Nanobody substitutions against a Chryseobacterium DUF4911 protein

The target is a DUF4911 domain-containing protein from Chryseobacterium.

Target sequence: MEKQNTGTPLEYSDSKYFVYFEVYPSEISKLKKIIQQIEGENTFMLEQEFGITCKINNQAIPEIVRELSAHNIAVYGVLSSSLLERSKNYSIDHLS

Starting nanobody, numbered sequentially rather than by an antibody scheme: EVQLVESGGGLVQAGGSLRLSCVASGINSNLDNMAWYRQPPGNERDWVATIMLFFPMFADSVKGRFTVSRDNAKNTLYLQMNSLEPEDTATYYCWDMENEIWGQGTLVTVSS

Computed backbone of the complex, before any changes:
């Protein structure tokens, strides 16, 4: 466990990353509550038109997705700053 | 500590364009995770865009008309606003998501 794969599923540190969850607008209040249940009431959250950007531990991502599914909340996308950073190693940097 | 200074606002006619700048300074400042907000006169601040690294997300009301870009050498975030409408009249703020710091804002007035 010496090597830390920063921002990957193998990272179990206390590090937090910006993560965007996309849902129907009508589900944003439930999404907020689920994030708070898993990561705490004081978790940074930025409400957007179709979702929430929050600052959470990478290991919380699958927990939140599982809980959303359990509540029949359709997840249209999940975007993380850690995955975006790692994607620089796999693709052309011409996106804007 | 991080400081943000917006500039580039002004008076423009409907259909016109403006480019706003947000210059970040201070130890540990960077533009990796930023947002743009706007506050129309007499209203609450509205989300306009979120930028995670190189991936922008936009409010539907500005999508296709507004774009973002960065100049890391100048530590500057840009908001390019095209096809401006009177409803775009607002004070525009950049927001550093990591440090939770607002800039002081720059006023954009779009006349008919």
């Amino acid at each position: 466990m010496e090597k830390q794969n920063t921002g990957t599923p193998l990272e179990y540190s206390d590090s937090k990353y910006f993560v965007y969850f996309e849902v129907y607008p009508s589900e944003i209040s439930k999404l907020k509550k689920i994030i708070q249940q898993i990561e705490g009431e004081n978790t940074f959250m930025l409400e957007q038109e179709f979702g929430i950007t929050c600052k959470i531990n990478n290991q919380a991502i699958p927990e939140i997705v599982r809980e959303l599914s359990a509540h029949n909340i359709a997840v249209y996308g999940v975007l993380s700053s850690s995955l975006l950073e790692r994607s620089k190693n796999y693709s052309i940097d011409h996106l804007s | 500590e991080v400081q943000l200074v917006e500039s580039g606002g002004g008076l423009v006619q409907a259909g016109g364009s403006l480019r706003l700048s947000c210059v970040a300074s201070g130890i540990n400042s960077n533009l990796d995770n930023m947002a743009w907000y706007r506050q129309p006169p007499g209203n609450e601040r509205d989300w306009v865009a979120t930028i995670m690294l190189f991936f922008p997300m936009f409010a539907d009301s500005v999508k296709g008309r507004f774009t973002v870009s960065r100049d890391n050498a100048k530590n500057t975030l840009y908001l390019q606003m095209n096809s401006l409408e009177p409803e775009d009249t607002a004070t525009y703020y950049c927001w550093d998501m990591e440090n939770e710091i607002w800039g002081q804002g720059t006023l954009v007035t779009v006349s008919s």

Nothing here is measured: all structures and effects on binding are computed predictions.

1. Problem: The starting nanobody is the first baseline. Its Met52, in CDR2, rests against target Phe18, Leu79, Ser81 and Leu84. Is the M52L variant an improvement for binding? Solution: No, it is a predicted step backward, with no reliable placement on the target. Leucine is also hydrophobic, but its branched shape may fit poorly where flexible methionine threads between several neighbours.

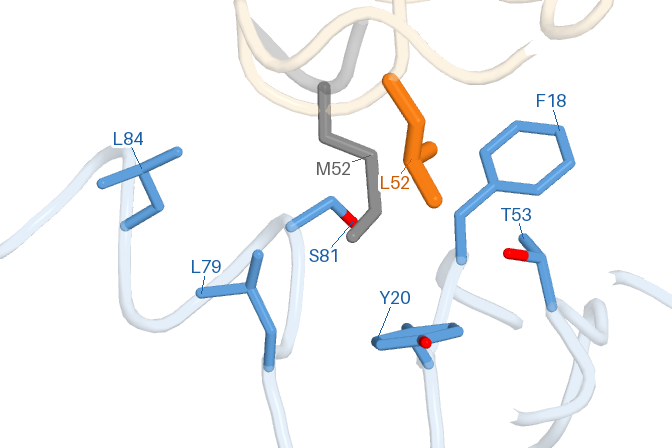
M52L, with the old side chain in gray, the new one in orange, and target Phe18, Tyr20, Thr53, Leu79, Ser81 and Leu84 in blue. The close-ups each come from a single predicted structure, whose polar contacts are dashed; the description keeps to bonds found in a majority of the models.

2. Problem: Binder Ala35 in CDR1 grazes target Leu46, while Phe54 in CDR2 lies against target Leu84 and Lys88. Is the version with A35F and F54L a better binder than the baseline? Solution: No, it is modelled as a poorer one, and its pose is uncertain. A ring at 35 could crowd the interface, or leucine at 54 could cover too little surface; the two effects cannot be separated.

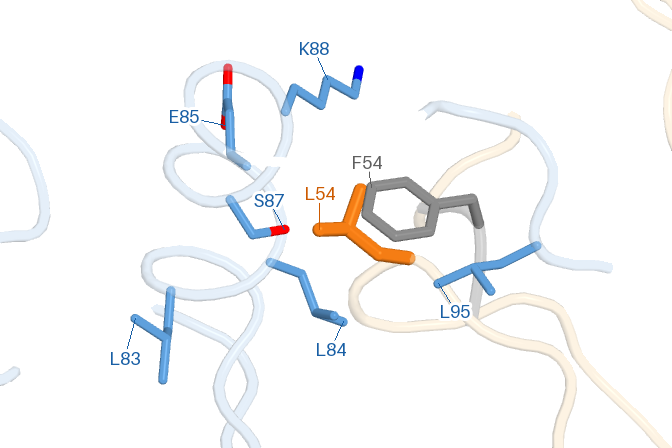
F54L laid onto the baseline pose, with target residues including Leu84, Glu85 and Lys88.

3. Problem: F54V alone replaces the binder ring that meets target Leu84 and Lys88. Does it bring about stronger binding? Solution: No, predicted binding weakens, and no dependable complex emerges. Short, branched valine probably cannot cover the leucine and the hydrocarbon stem of the lysine as phenylalanine does.

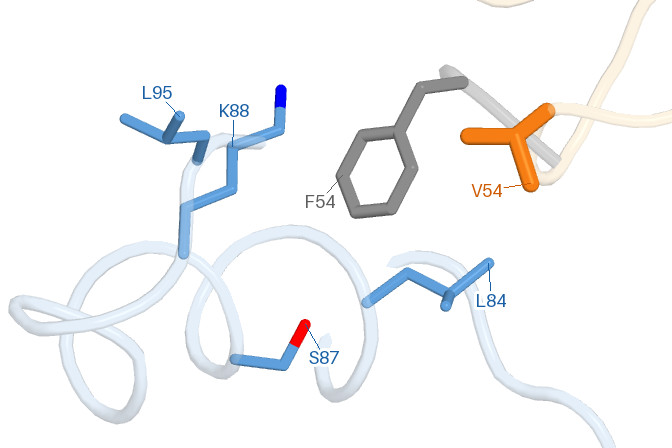
F54V beside target Leu84, Ser87, Lys88 and Leu95.

4. Problem: Binder Asn33 in CDR1 contacts target Phe18, and Phe55 in CDR2 contacts target Leu79. With N33S and F55K, does the binder become less sticky? Solution: Yes, it is expected to be less sticky, and its position is unresolved. Serine offers the ring less surface, and lysine would bring a charge beside a nonpolar residue. Either might be responsible.

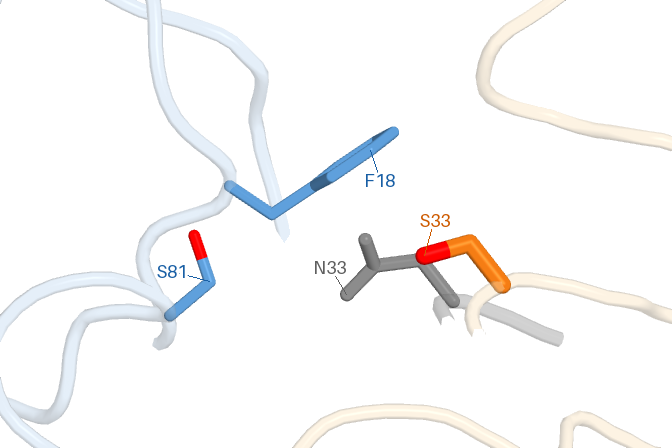
N33S beside target Phe18 and Ser81.

5. Problem: N33I replaces the binder asparagine next to target Phe18, and T50K replaces a CDR2 threonine that hydrogen-bonds to target Gln48. Does the pair push affinity up or down? Solution: Down, by prediction, with no trustworthy pose to inspect. Long, charged lysine may fail to reproduce threonine's close polar contact, although isoleucine could share the blame.

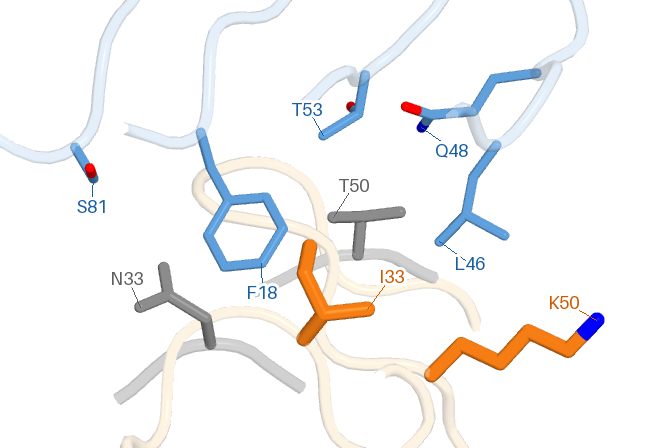
N33I and T50K with target Phe18, Leu46, Gln48, Thr53 and Ser81.

6. Problem: T50S trims the binder's partner for target Gln48, while L53W enlarges a CDR2 residue lying against target Leu84 and Glu85. How does this variant stack up against the baseline? Solution: Behind it in computed binding, without a settled pose. Serine keeps a hydroxyl but loses a methyl group that may orient it, and tryptophan may be too bulky beside the target helix. Neither is tested alone.

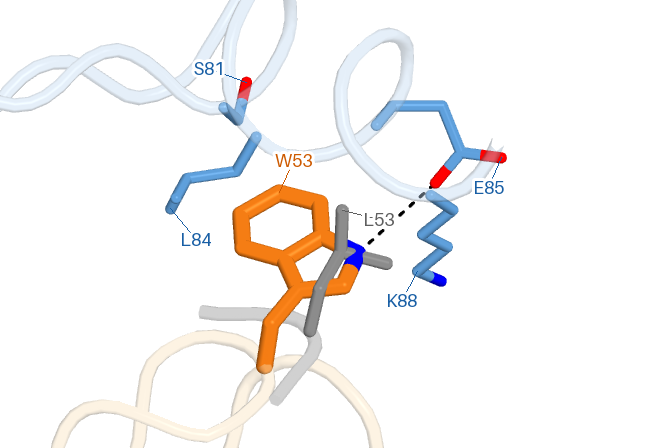
L53W beside target Ser81, Leu84, Glu85 and Lys88.

7. Problem: Binder Phe55 leans on target Leu79, a strand residue. Is the F55I variant an improvement over the baseline? Solution: No, the prediction is a step backward, and the new contacts cannot be assigned. Since isoleucine is also nonpolar, this position seems to need the reach or flat face of the ring as well as its hydrophobicity.

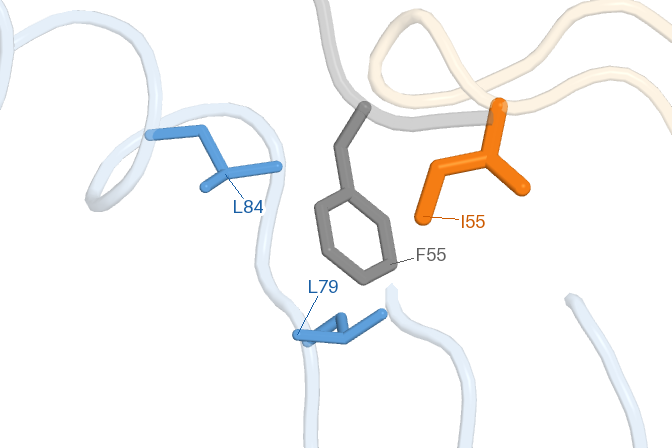
F55I beside target Leu79 and Leu84.

8. Problem: Binder Asn33 meets target Phe18, and Glu100 in CDR3 just brushes target Phe44. Do N33V and E100Q make a better binder? Solution: No, they make a poorer one in the model, with an uncertain placement. Valine branches close to the backbone and may sit awkwardly at 33, while glutamine removes a possibly useful negative charge. Their separate costs are unknown.

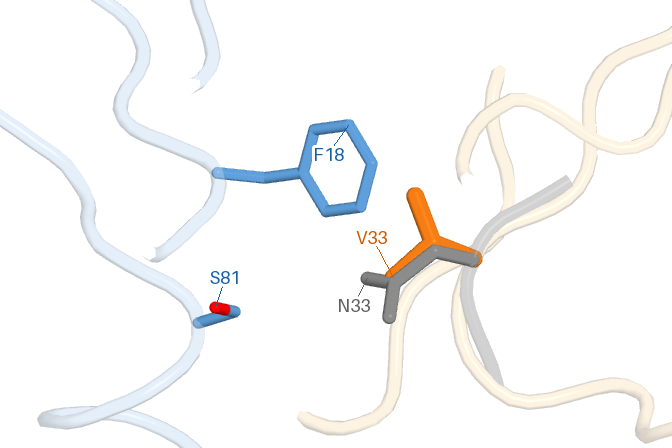
N33V laid onto the baseline pose, with target Phe18 and Ser81.

9. Problem: E100K alone reverses the charge of the binder residue at the edge of target Phe44. Does stronger binding result? Solution: No, binding is predicted to weaken, and no reliable pose is found. So slight an original contact hardly explains this. One possibility is that a positive charge is unwelcome on a loop whose Glu98 pairs with target Lys55.

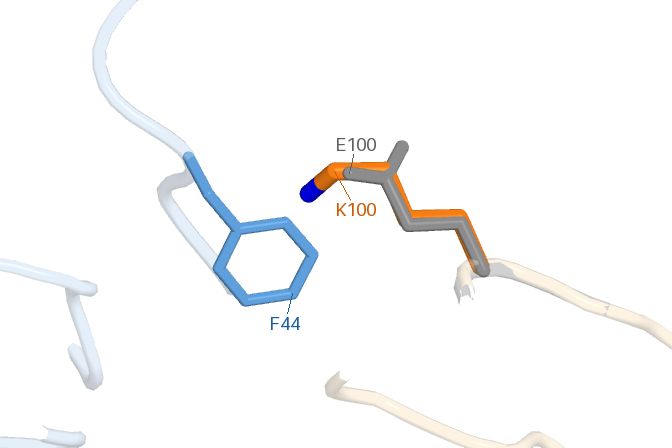
E100K laid onto the baseline pose, with target Phe44.

10. Problem: N33Y puts an aromatic ring where the binder's small amide touches target Phe18. Does the binder become less sticky? Solution: No, it is predicted to become far stickier, and N33Y joins the baseline. Tyr33 keeps the contact with Phe18 and also reaches target Ser81. The salt bridge from binder Glu98 to target Lys55 disappears, so the ring's broader packing apparently outweighs that loss.

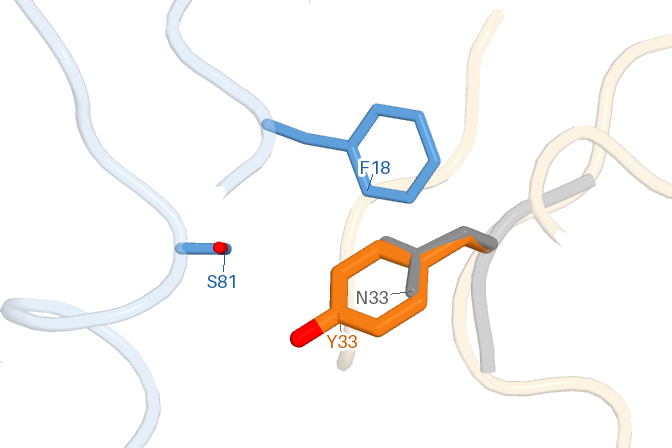
N33Y beside target Phe18 and Ser81.

11. Problem: Binder Phe58 in CDR2 has no persistent contact with the target. Does F58Y, which adds only a hydroxyl, push affinity up or down? Solution: Sharply down, according to the prediction. Tyr58 likewise finds no lasting partner, and binder Met52 loses its contact with target Ser81. An indirect shift of CDR2 is possible, but the contacts do not explain so large a drop.

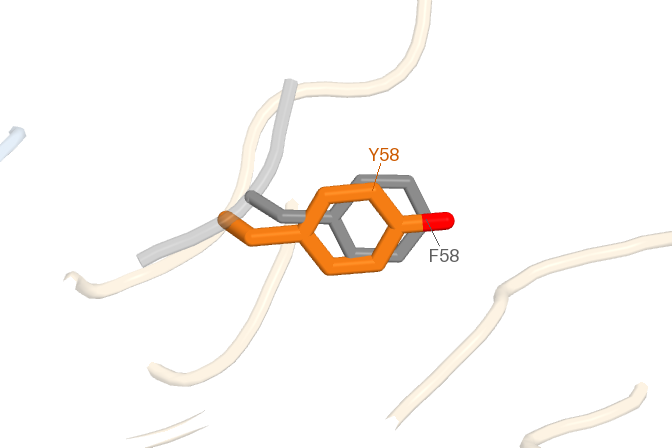
F58Y, with no target residue near enough to be drawn.

12. Problem: Binder Tyr33 and Met52 both touch target Phe18 and Ser81, and Met52 also meets Leu84. How does a variant with Y33Q and M52Y stack up against the baseline? Solution: Far behind it in predicted binding, with no well-defined complex. Removing the ring at 33 may forfeit packing, while a rigid ring at 52 may crowd the space methionine fills. Either or both could matter.

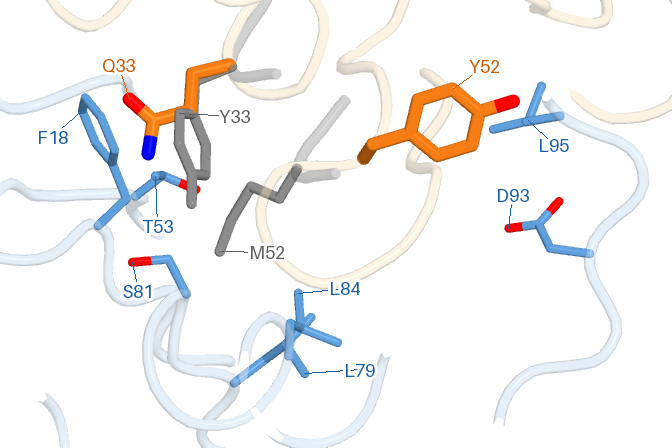
Y33Q and M52Y laid onto the baseline pose, with target residues including Phe18, Leu79, Ser81 and Leu84.

13. Problem: Binder Met97 in CDR3 nestles among target Phe18, Phe44 and Leu46. Is M97A an improvement? Solution: No, it is a large predicted step backward, and the pose becomes uncertain. Alanine's lone methyl group presumably cannot span these hydrophobic side chains, leaving an important part of the interface unfilled.

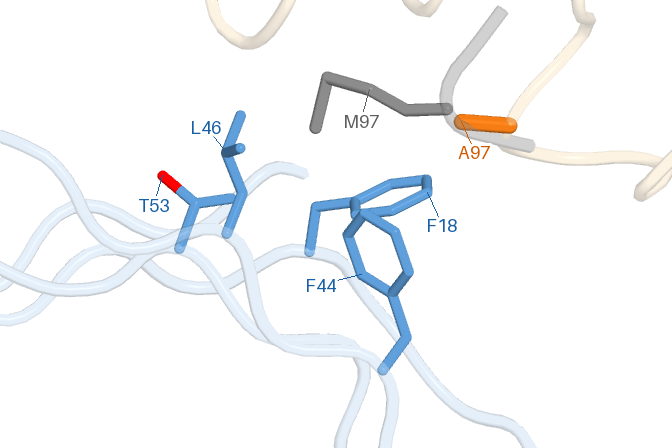
M97A among target Phe18, Phe44, Leu46 and Thr53.

14. Problem: Binder Ala59 in CDR2 makes only glancing contact with Glu49, in a target loop. Is the A59K version a better binder than the baseline? Solution: Yes, it is modelled as the better binder, and A59K is carried forward with N33Y. Lys59 still only skims Glu49, so no new bond accounts for the gain. Its positive charge may ease the repulsion between that glutamate and binder Asp60.

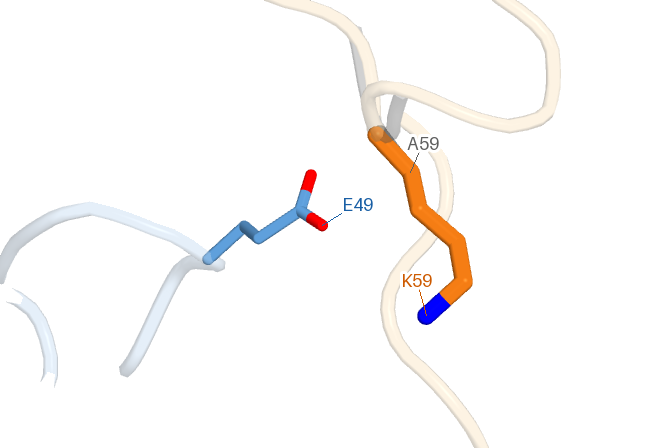
A59K beside target Glu49.

15. Problem: In this baseline, binder Tyr33 lies against target Phe18 and Ser81 and also hydrogen-bonds to Glu85. Does removing its hydroxyl through Y33F bring about stronger binding? Solution: No, computed binding roughly matches the baseline, which keeps tyrosine. Phe33 preserves both packing contacts without the hydrogen bond, suggesting that the ring supplies most of the benefit here.

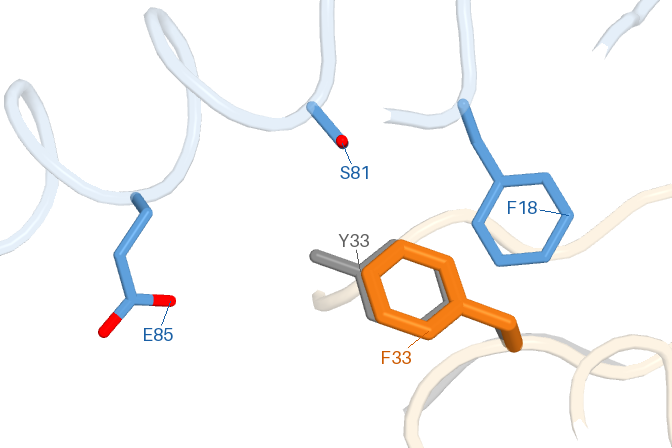
Y33F beside target Phe18, Ser81 and Glu85.

16. Problem: Binder Thr50 forms a hydrogen bond with target Gln48. With T50Y, does the binder become less sticky? Solution: Yes, it is predicted to be much less sticky. The binder adopts a different pose, in which Tyr50 lies against target Phe44 and Leu46 and lacks the bond to Gln48. Tyrosine is probably too large for the original arrangement, and its new hydrophobic contacts do not appear to compensate.

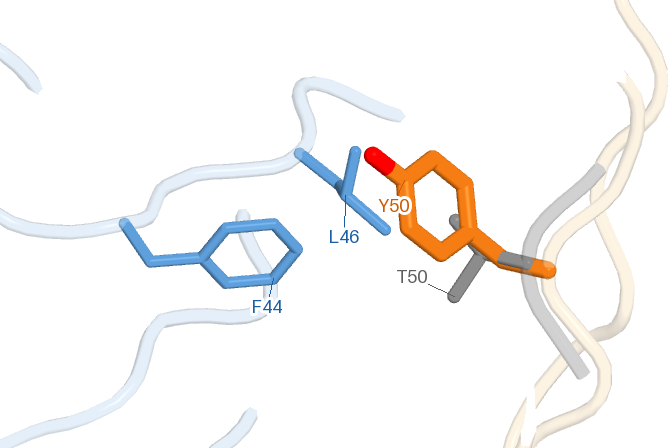
T50Y, with the old binder laid onto the variant's pose beside target Phe44 and Leu46.

17. Problem: Binder Ala35 only just reaches target Leu46. Does enlarging it through A35V push affinity up or down? Solution: In neither direction, the model suggests, so alanine stays. Val35 makes fuller contact with Leu46, but binder Trp47 and Met97 both lose theirs. The substitution seems to redistribute the packing around that leucine without improving it.

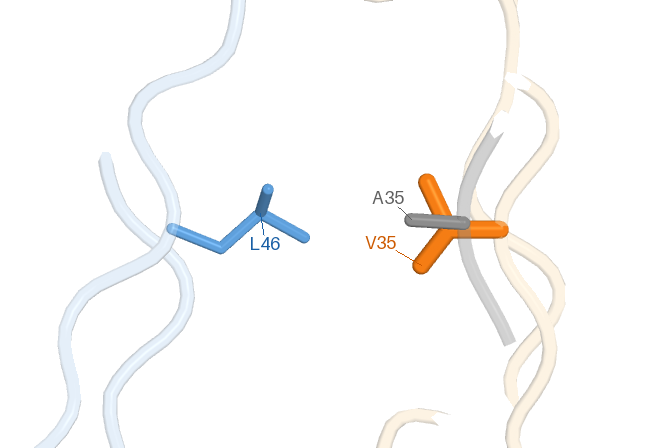
A35V beside target Leu46.

18. Problem: Binder Leu31 in CDR1 has no regular target partner, while Trp95 in CDR3 presses against target Phe44 and Leu46. How does a variant with L31V and W95I stack up against the baseline? Solution: Ahead of it in predicted binding, and both substitutions are kept. Val31 still lacks a partner, and Ile95 only grazes Phe44. However, binder framework residue Tyr37 now meets Leu46 and hydrogen-bonds to the backbone of target Glu47, and binder Glu98 gains a backbone hydrogen bond with target Lys55. Binder Trp47 and Met52 lose contact with target Leu46 and Ser81, respectively. Removing the bulky tryptophan may let Tyr37 approach the target strand, though neither substitution can be credited alone.

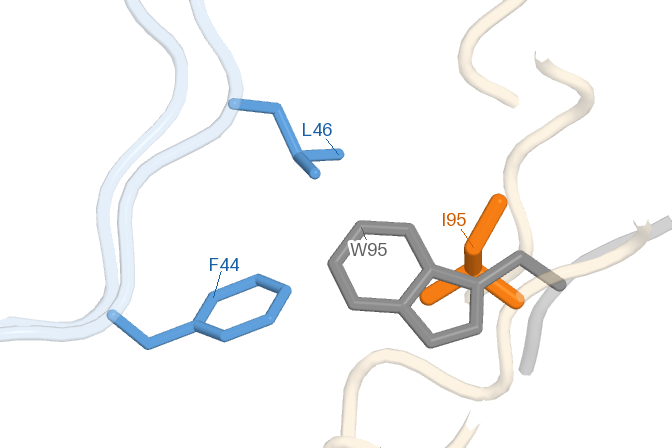
W95I beside target Phe44 and Leu46.

The best design overall carries L31V, N33Y, A59K and W95I. It is predicted to bind far better than the starting nanobody, with a confidently modelled interface.

Final sequence: EVQLVESGGGLVQAGGSLRLSCVASGINSNVDYMAWYRQPPGNERDWVATIMLFFPMFKDSVKGRFTVSRDNAKNTLYLQMNSLEPEDTATYYCIDMENEIWGQGTLVTVSS

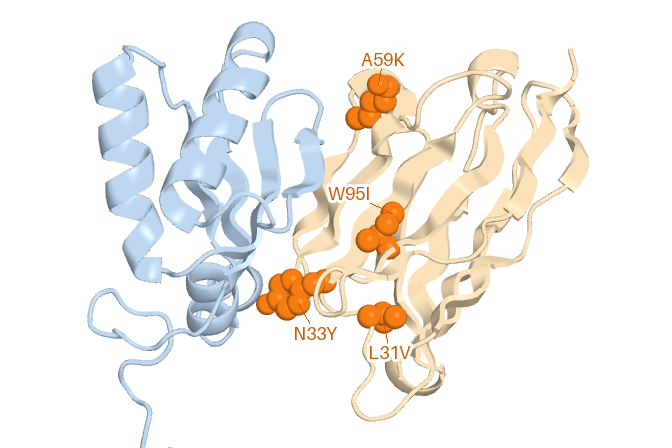
The final complex, with the target in pale blue, the binder in pale orange and the side chains from L31V, N33Y, A59K and W95I as orange spheres.

The predictions favor a binder that surrounds target Phe18 with well-fitted nonpolar surface. That means an aromatic ring at binder position 33, where tyrosine and phenylalanine serve about equally, and flexible methionines at 52 and 97. Met52 extends this patch to target Leu79 and Leu84, and Met97 extends it to Phe44 and Leu46. Binder Leu53, Phe54 and Phe55 add cover over target Leu84, with the rings at 54 and 55 preferred to the smaller aliphatic side chains tried.

Along target Leu46 to Glu49, the favored design has compact Thr50 bonding to Gln48, Tyr37 reaching the Glu47 backbone, and a positive side chain at 59 near Glu49. The Tyr37 contacts appear with Val31 and Ile95 together. Binder Glu98 and Glu100 both engage target Lys55, the latter through a salt bridge in the final model.

The predictions argue against leucine at 52, a truncated side chain at 97, a bulky one at 50 and lysine at 100. They also disfavor tyrosine at 58, a reminder that a small substitution without steady target contact can still be costly.